The target was the molybdopterin synthase sulfur carrier subunit from Thermoproteaceae. The site comprised strand residues K6, L8, N60, L62, E83, V85 and I87, together with loop residues M58, N64 to R66 and V68 to G73.

Target sequence: MKIRVKFLATLYDLTGVMKTELEVPQGITVKSLIDILNEKFPKLKSELLEEGNQLKPMYNILVNGRAVEWLKGLDTELKEGDEVVFIPPAAGG

Starting antibody Fv: VH: EVQLVQSGAEVKKPGASVKVSCKASGYDFTTSYIHWVRQAPGQGLEWIGGILLLIDMEKYRQKFQGRVTMTADTSTSTVYMELSSLRSEDTAVYYCARQGFGFPYRGDISGFDVWGQGTLVTVSS VL: DVQVTQSPSSLSASVGDRVTITCRSSQSLVASKGKNGLSWYLHKPGKAPQLLIYEASKRASGVPDRFSGSGSGTDFTLTISSLQPEDFATYYCMQSMEWPFTFGQGTKVEIK

The two are predicted to dock like this:
Amino acid sequence: MKIRVKFLATLYDLTGVMKTELEVPQGITVKSLIDILNEKFPKLKSELLEEGNQLKPMYNILVNGRAVEWLKGLDTELKEGDEVVFIPPAAGG
Amino acid sequence: EVQLVQSGAEVKKPGASVKVSCKASGYDFTTSYIHWVRQAPGQGLEWIGGILLLIDMEKYRQKFQGRVTMTADTSTSTVYMELSSLRSEDTAVYYCARQGFGFPYRGDISGFDVWGQGTLVTVSS
Amino acid sequence: DVQVTQSPSSLSASVGDRVTITCRSSQSLVASKGKNGLSWYLHKPGKAPQLLIYEASKRASGVPDRFSGSGSGTDFTLTISSLQPEDFATYYCMQSMEWPFTFGQGTKVEIK
Repeated sequence: MKIRVKFLATLYDLTGVMKTELEVPQGITVKSLIDILNEKFPKLKSELLEEGNQLKPMYNILVNGRAVEWLKGLDTELKEGDEVVFIPPAAGG
Repeated sequence: EVQLVQSGAEVKKPGASVKVSCKASGYDFTTSYIHWVRQAPGQGLEWIGGILLLIDMEKYRQKFQGRVTMTADTSTSTVYMELSSLRSEDTAVYYCARQGFGFPYRGDISGFDVWGQGTLVTVSS
Repeated sequence: DVQVTQSPSSLSASVGDRVTITCRSSQSLVASKGKNGLSWYLHKPGKAPQLLIYEASKRASGVPDRFSGSGSGTDFTLTISSLQPEDFATYYCMQSMEWPFTFGQGTKVEIK
């Protein structure tokens, strides 16, 4: 299935891209997406997650405009055409 | 004080377009959704769509897809809703509303806490 | 699309009455941490809608404590414990779990 990914602010600096599209297996989770992205962008996973595969408190991930905090966290399943936005701690607002 | 102030009433002919403005003040409007909701005479509330500037995301109800566009001007803190190919059934009061109490991206299951005063759009031949 | 249906469509009541309005969703509205993406609004002719309840049960700032929300999953209730003159209005539920967001058809509370 096809999904879109965006990296804001310092995460754009880390990855070198603001937007990208990926083909991924059907029904993967946000956690699995992070693993796939980390293969392409080393250090991304360690920037986002602390030990125990928990999202660092200052980071946000939106799935199709919805914060994963209100979904199933990193276990949130993705659907065809979803957009996933990675947002680092606020640096200027 | 947090406010959403909308542009004044409009009278349009069928086939025209209308662009309603919603000026936000008292908070950073770029990090919370602004939604548009309408009520036609004798009808209930109907969600039209929403925009979140931070992530460049817009969502529209399918029946309006292709006729509605939501844009913003950050220099004036104003969101716009433009509805084209107007019909008499589009006669309604149009509201803008903020979701989530102004908290950046964290209030997205919360309700619409601040509403504009409404803009009457009348479509008549 | 997620359908939300209110019951009743209208009711007549007197000042001081206890009023109960229900909202039923075609899909579960449960988010993480057991929160529900359901909100309740009061709407009077000529005025903007007013948020009463969010996350099924949380009262919005400035809303009197006679308003309460309950329910989870698919079945939700708005209760007005002692109806006041200013409470005669149309009430709407709205789901905000999935795009597009959808309102119930409304419940008109009329003076008797």

All structures and binding outcomes described here were computed by a structure prediction model, and none was measured. Antibody residues carry H: for the heavy chain or L: for the light chain, while target residues have no prefix. Numbering is sequential along each chain. Each variant was compared with its parent, the best design up to that point.

Trial 1 combined H:L54->V and L:A31->I, and the modelled interaction became weaker. In the parent, H:L54 in CDR-H2 rested against L8, and L:A31 in CDR-L1 against W70. The shorter valine may have fallen short of L8, or the bulkier isoleucine may have crowded W70, but the variant could not be placed reliably enough to tell.

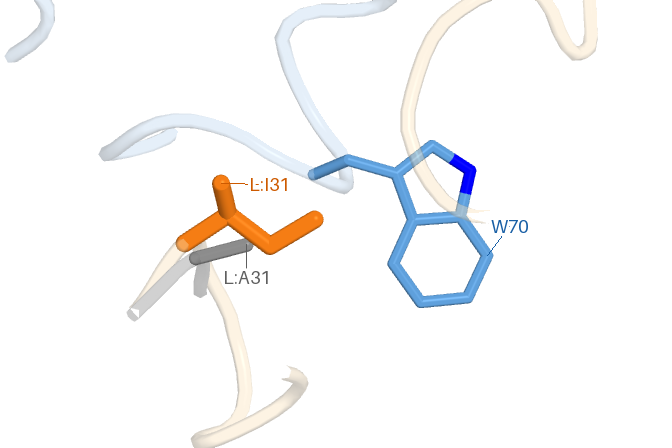
L:A31->I beside W70, with the variant laid onto the parent's pose, the old side chain in gray, the new one in orange and the target in blue. Dashes in these pictures mark polar contacts in a single prediction; the text follows the consensus of the predictions, so the two can differ.

In trial 2, H:I55->H, H:Y105->Q and H:D108->Q made the modelled interaction much weaker. H:I55 had contacted L62 and V85 and hydrogen-bonded to K6 through its backbone. In CDR-H3, H:Y105 had covered N60, L62 and I87, while H:D108 had formed a salt bridge with R66 and hydrogen bonds to R66 and A67. No dependable pose emerged, although placing more polar groups over the hydrophobic strand surface was a plausible cost.

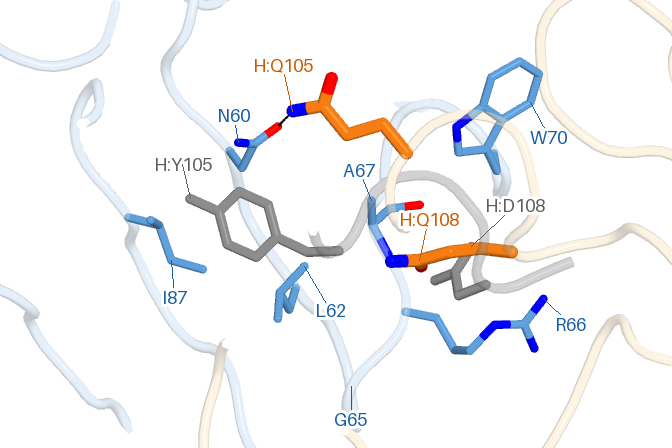
H:D108->Q and H:Y105->Q, shown with N60, L62, R66, A67 and I87.

Trial 3 introduced H:D108->N and H:I109->P, leaving predicted strength about the same. Neither new residue kept a steady contact, so the H:D108 salt bridge to R66 and the H:I109 packing against W70 both disappeared. New contacts may have compensated: H:F103 met A90, L:M97 met W70, and L:K35 paired with E69. The parent was retained.

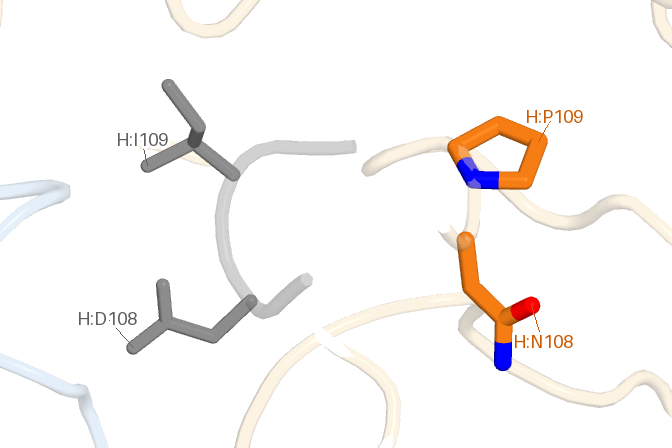
H:D108->N and H:I109->P, with the parent laid onto the variant's pose.

A much weaker modelled interaction followed H:I55->N, H:Y105->Q and L:K33->N in trial 4. The pose was uncertain, but amides would be expected to suit L62, V85 and I87 less well than the original aliphatic and aromatic groups. Neutral asparagine also could not reproduce the salt bridge between L:K33 and E69.

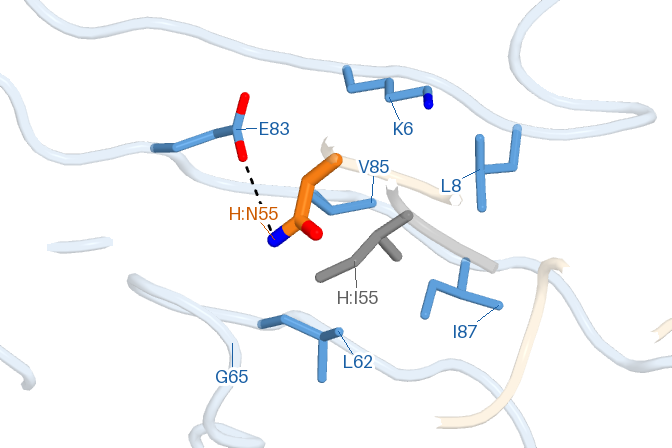
H:I55->N among target residues including K6, L62, V85 and I87.

Trial 5 paired H:Y33->S with L:M97->W and weakened the modelled interaction. H:Y33 in CDR-H1 had hydrogen-bonded to the G65 backbone, and the backbone of L:M97 in CDR-L3 to R66. Serine may have been too short to reach G65, or tryptophan too large for its space. Without a trustworthy pose, both explanations remained tentative.

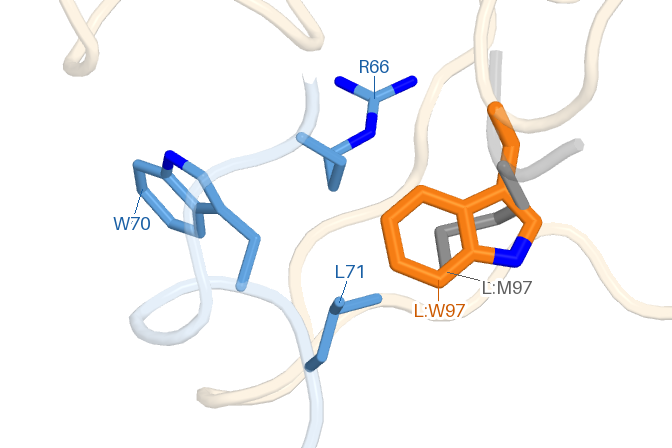
L:M97->W with R66, W70 and L71.

With H:Y33->K, H:Y105->Q and L:S96->R in trial 6, the predicted interaction was weaker. H:K33 lacked the bond to G65, H:Q105 only grazed N60, and L:R96 lay against W70 instead of bonding to R66 through its backbone. The antibody shifted, gaining packing at G65, I87 and W70 but losing the H:D108 salt bridge, its bond to A67 and the H:I109 contact with W70. So broad a rearrangement could not be assigned to one replacement.

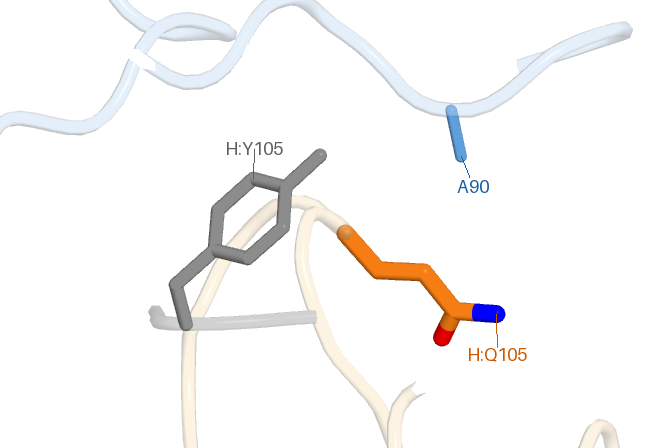
H:Y105->Q near A90, with the parent laid onto the variant's pose.

Trial 7 combined H:Y33->W, L:V30->L and L:G37->I, and the modelled interaction became much stronger. H:W33 kept the hydrogen bond to the G65 backbone and added packing there, consistent with a broad indole ring lying against a residue that has no side chain. The two light-chain positions had previously made no steady contact. Now the L:L30 backbone bonded to K72, and L:I37 gave W70 a hydrophobic neighbour. L:A31 and L:M97 also reached L71, while the H:Y105 contact with N60 and the L:K33 salt bridge with E69 were lost. A closer fit around the target loop probably outweighed those losses. All three replacements were carried forward.

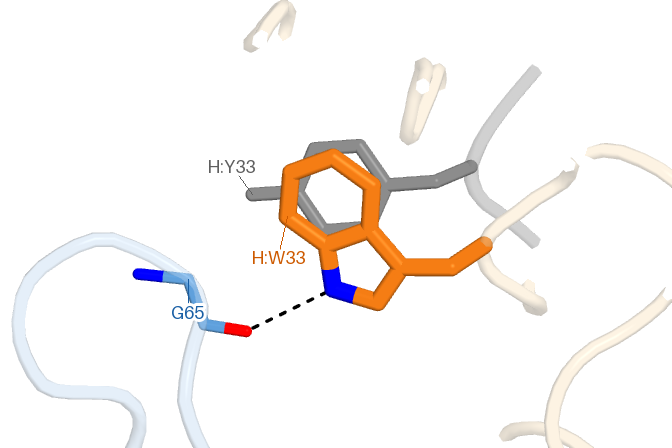
H:Y33->W beside G65.

In trial 8, H:Q99->E and L:E98->D strengthened the modelled interaction. H:Q99 had lacked a steady contact, whereas the similarly sized but negatively charged glutamate formed a salt bridge with R66. The shorter L:D98 gave up a marginal contact with that arginine, and the L:M97 backbone bond to it also disappeared. The new charge pair was the likeliest source of the gain, though it was not tested alone. This variant became the parent.

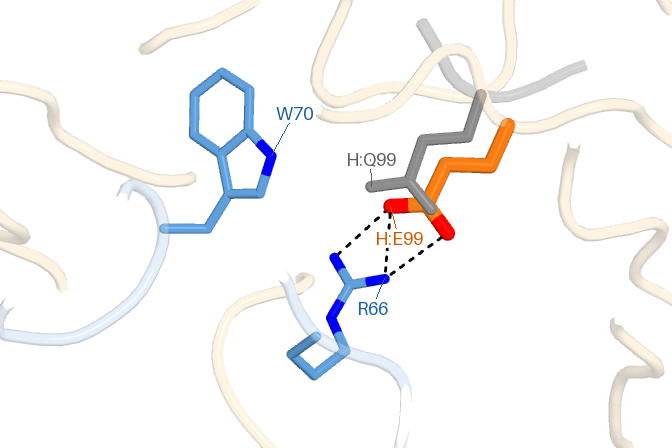
H:Q99->E with R66 and W70.

Trial 9 introduced H:D56->T and H:M57->D, which gave a weaker predicted interaction. H:T56 lost a faint contact with K6. H:M57 had lain against N64 and E83, and aspartate placed a negative charge close to the E83 carboxylate. Repulsion and lost packing probably outweighed new contacts from H:P104 to N60 and H:Y105 to P89.

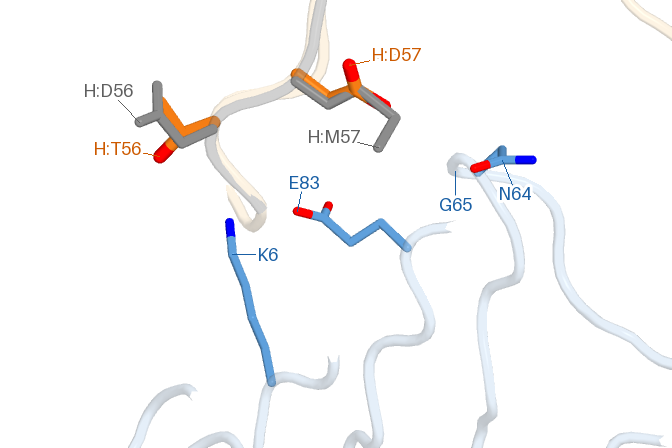
H:M57->D and H:D56->T with K6, N64, G65 and E83.

After H:G102->D and H:Y105->N in trial 10, the modelled interaction was essentially unchanged. In this parent, H:G102 only brushed N60, A67 and W70, and H:Y105 only brushed M58. Neither new residue made a steady contact, while H:F101 gained one with A67. Apparently there was little to lose at these positions in this pose. The replacements were not kept.

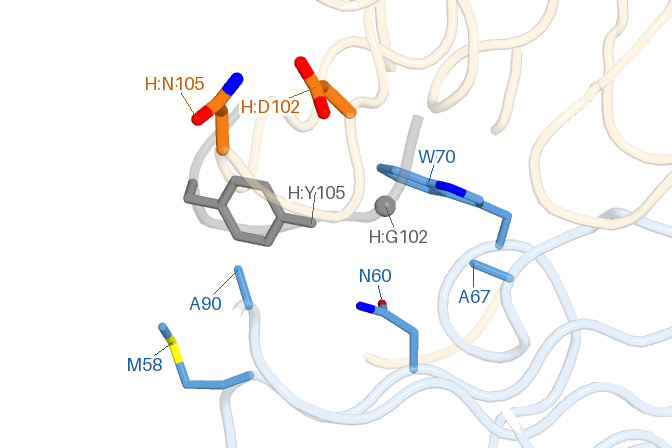
H:Y105->N and H:G102->D with M58, N60, A67, W70 and A90.

Trial 11 tested L:W99->S with L:F101->W, and the modelled interaction weakened sharply. L:W99 had both hydrogen-bonded to the N64 backbone and lain against R66, and serine did neither. L:W101 maintained the phenylalanine's contact with R66. Elsewhere, H:K59 picked up a bond to N64 and H:F103 left I87. Loss of the indole at L:99 was the most evident explanation, although extra bulk at L:101 may have contributed.

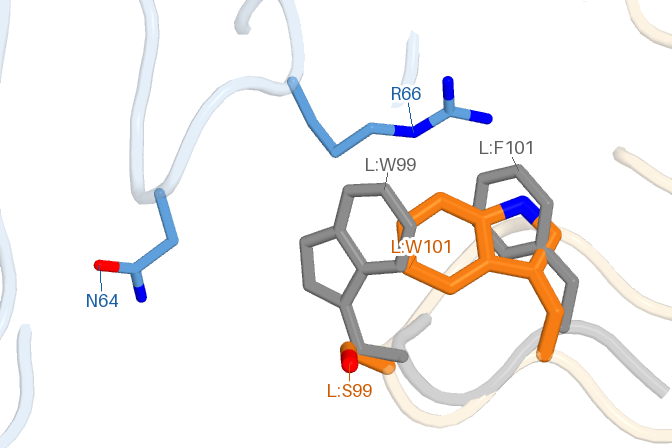
L:W99->S and L:F101->W with N64 and R66.

H:D108->N and L:W99->F, in trial 12, produced a far weaker modelled interaction. H:N108 went from a marginal contact with W70 to packing against it and hydrogen-bonding to E69. L:F99 still met R66 but, lacking the indole NH, made no bond to N64. Since H:D108->N had been tolerated in trial 3, albeit in another background, the result suggested that an aromatic ring alone was insufficient at L:99.

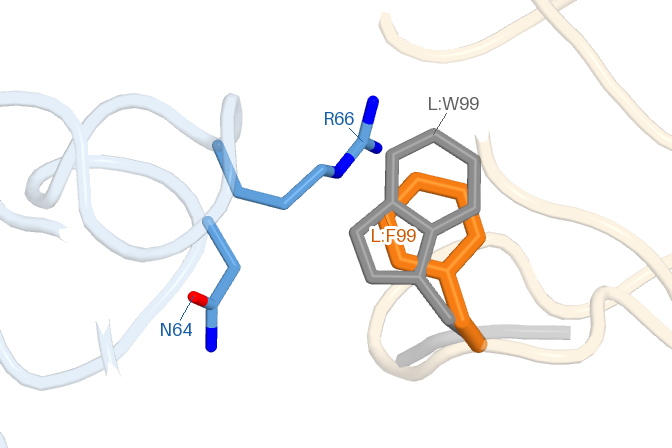
L:W99->F with N64 and R66.

Trial 13 combined L:S32->V and L:W99->S, and predicted binding was much weaker. L:S32 had hydrogen-bonded to the backbones of E69 and L71, whereas valine merely rested against E69 and K72. L:S99 again lost both N64 and R66. New contacts from H:K59 to N64 and H:F101 to A67 evidently did not compensate, and either replacement could have been costly.

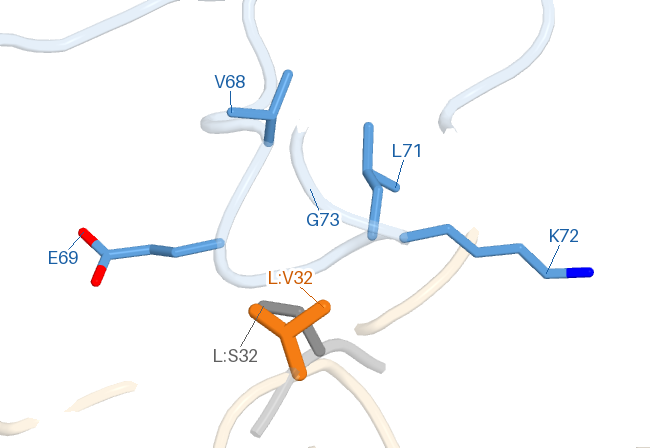
L:S32->V with V68, E69, L71, K72 and G73.

In trial 14, H:P104->E, L:S32->N and L:I37->V made no appreciable difference to the modelled interaction. L:N32 preserved the backbone bond to L71, hydrogen-bonded to E69 and contacted K72 and G73, suggesting that another small polar residue could serve here. L:V37 still reached W70, and H:104 exchanged a slight contact with N60 for one with M58. The parent stayed in place.

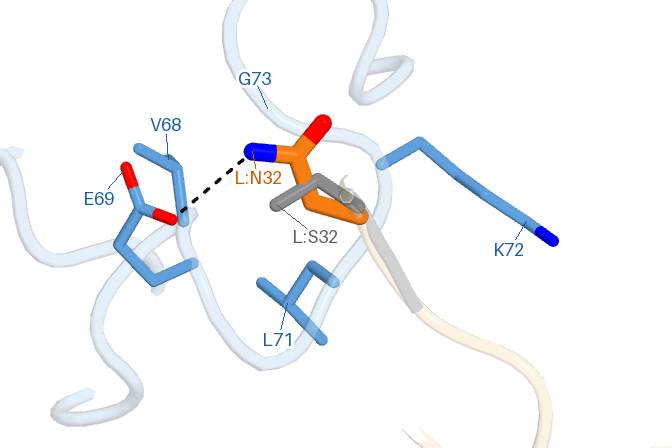
L:S32->N with V68, E69, L71, K72 and G73.

Trial 15 paired L:S96->E with L:F101->W and greatly weakened the modelled interaction. The backbone bond from L:96 to R66 persisted, as did the packing of L:101 against it, and H:K59 gained a contact with N64. These contacts did not explain the result, though two larger side chains may have crowded the arginine.

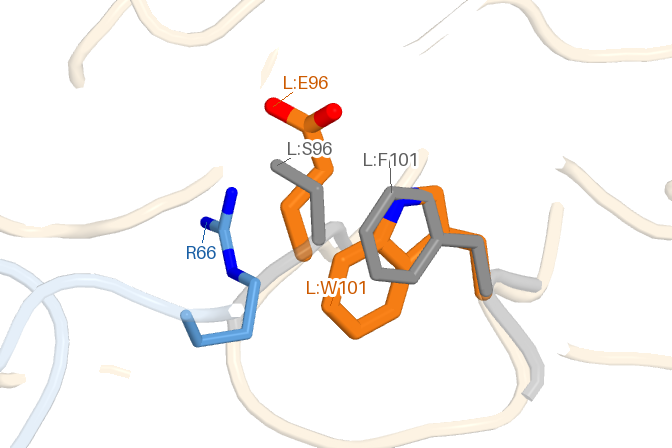
L:S96->E and L:F101->W beside R66.

With H:F101->I and L:F101->Q in trial 16, the modelled interaction grew stronger. H:I101 only skimmed W70, as the phenylalanine had, and L:Q101 made less contact with R66 than its predecessor. H:Y105 settled against M58. Removing aromatic bulk may have eased the fit, but the contacts offered no clear explanation. Both replacements were kept.

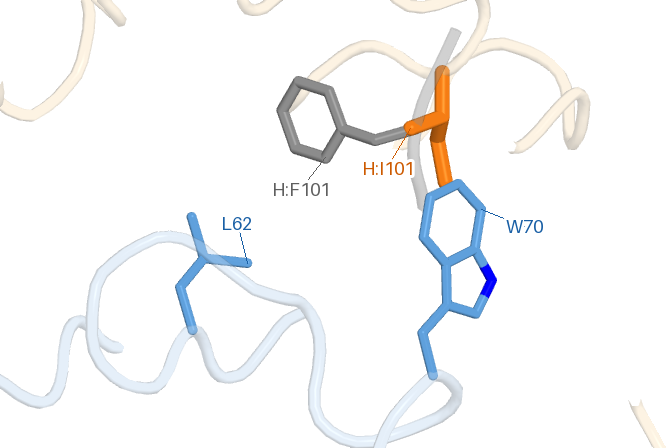
H:F101->I with L62 and W70.

The trial 16 variant was the best overall, with a confidently modelled interface and a much stronger predicted interaction than the starting design. It carried H:Y33->W, H:Q99->E, H:F101->I, L:V30->L, L:G37->I, L:E98->D and L:F101->Q.

Final antibody Fv: VH: EVQLVQSGAEVKKPGASVKVSCKASGYDFTTSWIHWVRQAPGQGLEWIGGILLLIDMEKYRQKFQGRVTMTADTSTSTVYMELSSLRSEDTAVYYCAREGIGFPYRGDISGFDVWGQGTLVTVSS VL: DVQVTQSPSSLSASVGDRVTITCRSSQSLLASKGKNILSWYLHKPGKAPQLLIYEASKRASGVPDRFSGSGSGTDFTLTISSLQPEDFATYYCMQSMDWPQTFGQGTKVEIK

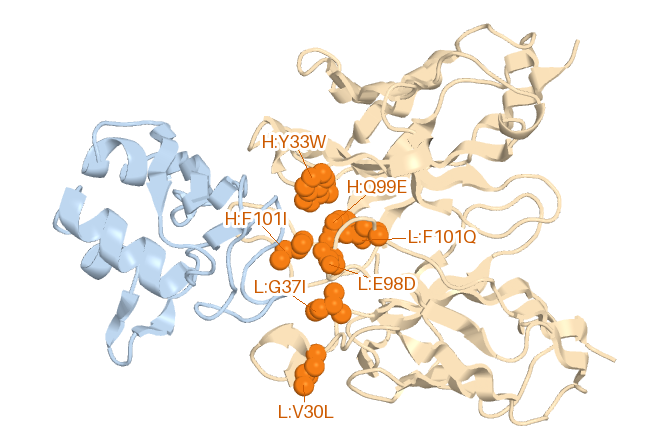
The whole final complex, with the target in pale blue, the antibody in pale orange and side chains that differ from the start as orange spheres.

Because replacements were always made in groups, preferences at single positions remained inferences. The predictions favored a binder that fitted closely around the loop from N64 to K72. This meant tryptophan at H:33 against G65, tryptophan at L:99 spanning N64 and R66, glutamate at H:99 to pair with R66, and serine at L:96 bonding to it through the backbone. W70 and L71 suited nonpolar neighbours at L:31, L:37 and L:97, with a small polar residue at L:32 and the L:30 backbone supplying hydrogen bonds nearby. On the strands, the favored design kept hydrophobic H:L54, H:I55 and H:F103 over L8, L62, V85 and I87. The predictions argued against polar replacements at H:55, a negative charge at H:57 beside E83, serine or lysine at H:33, larger side chains at L:96 and L:101, and, most consistently, giving up the tryptophan at L:99.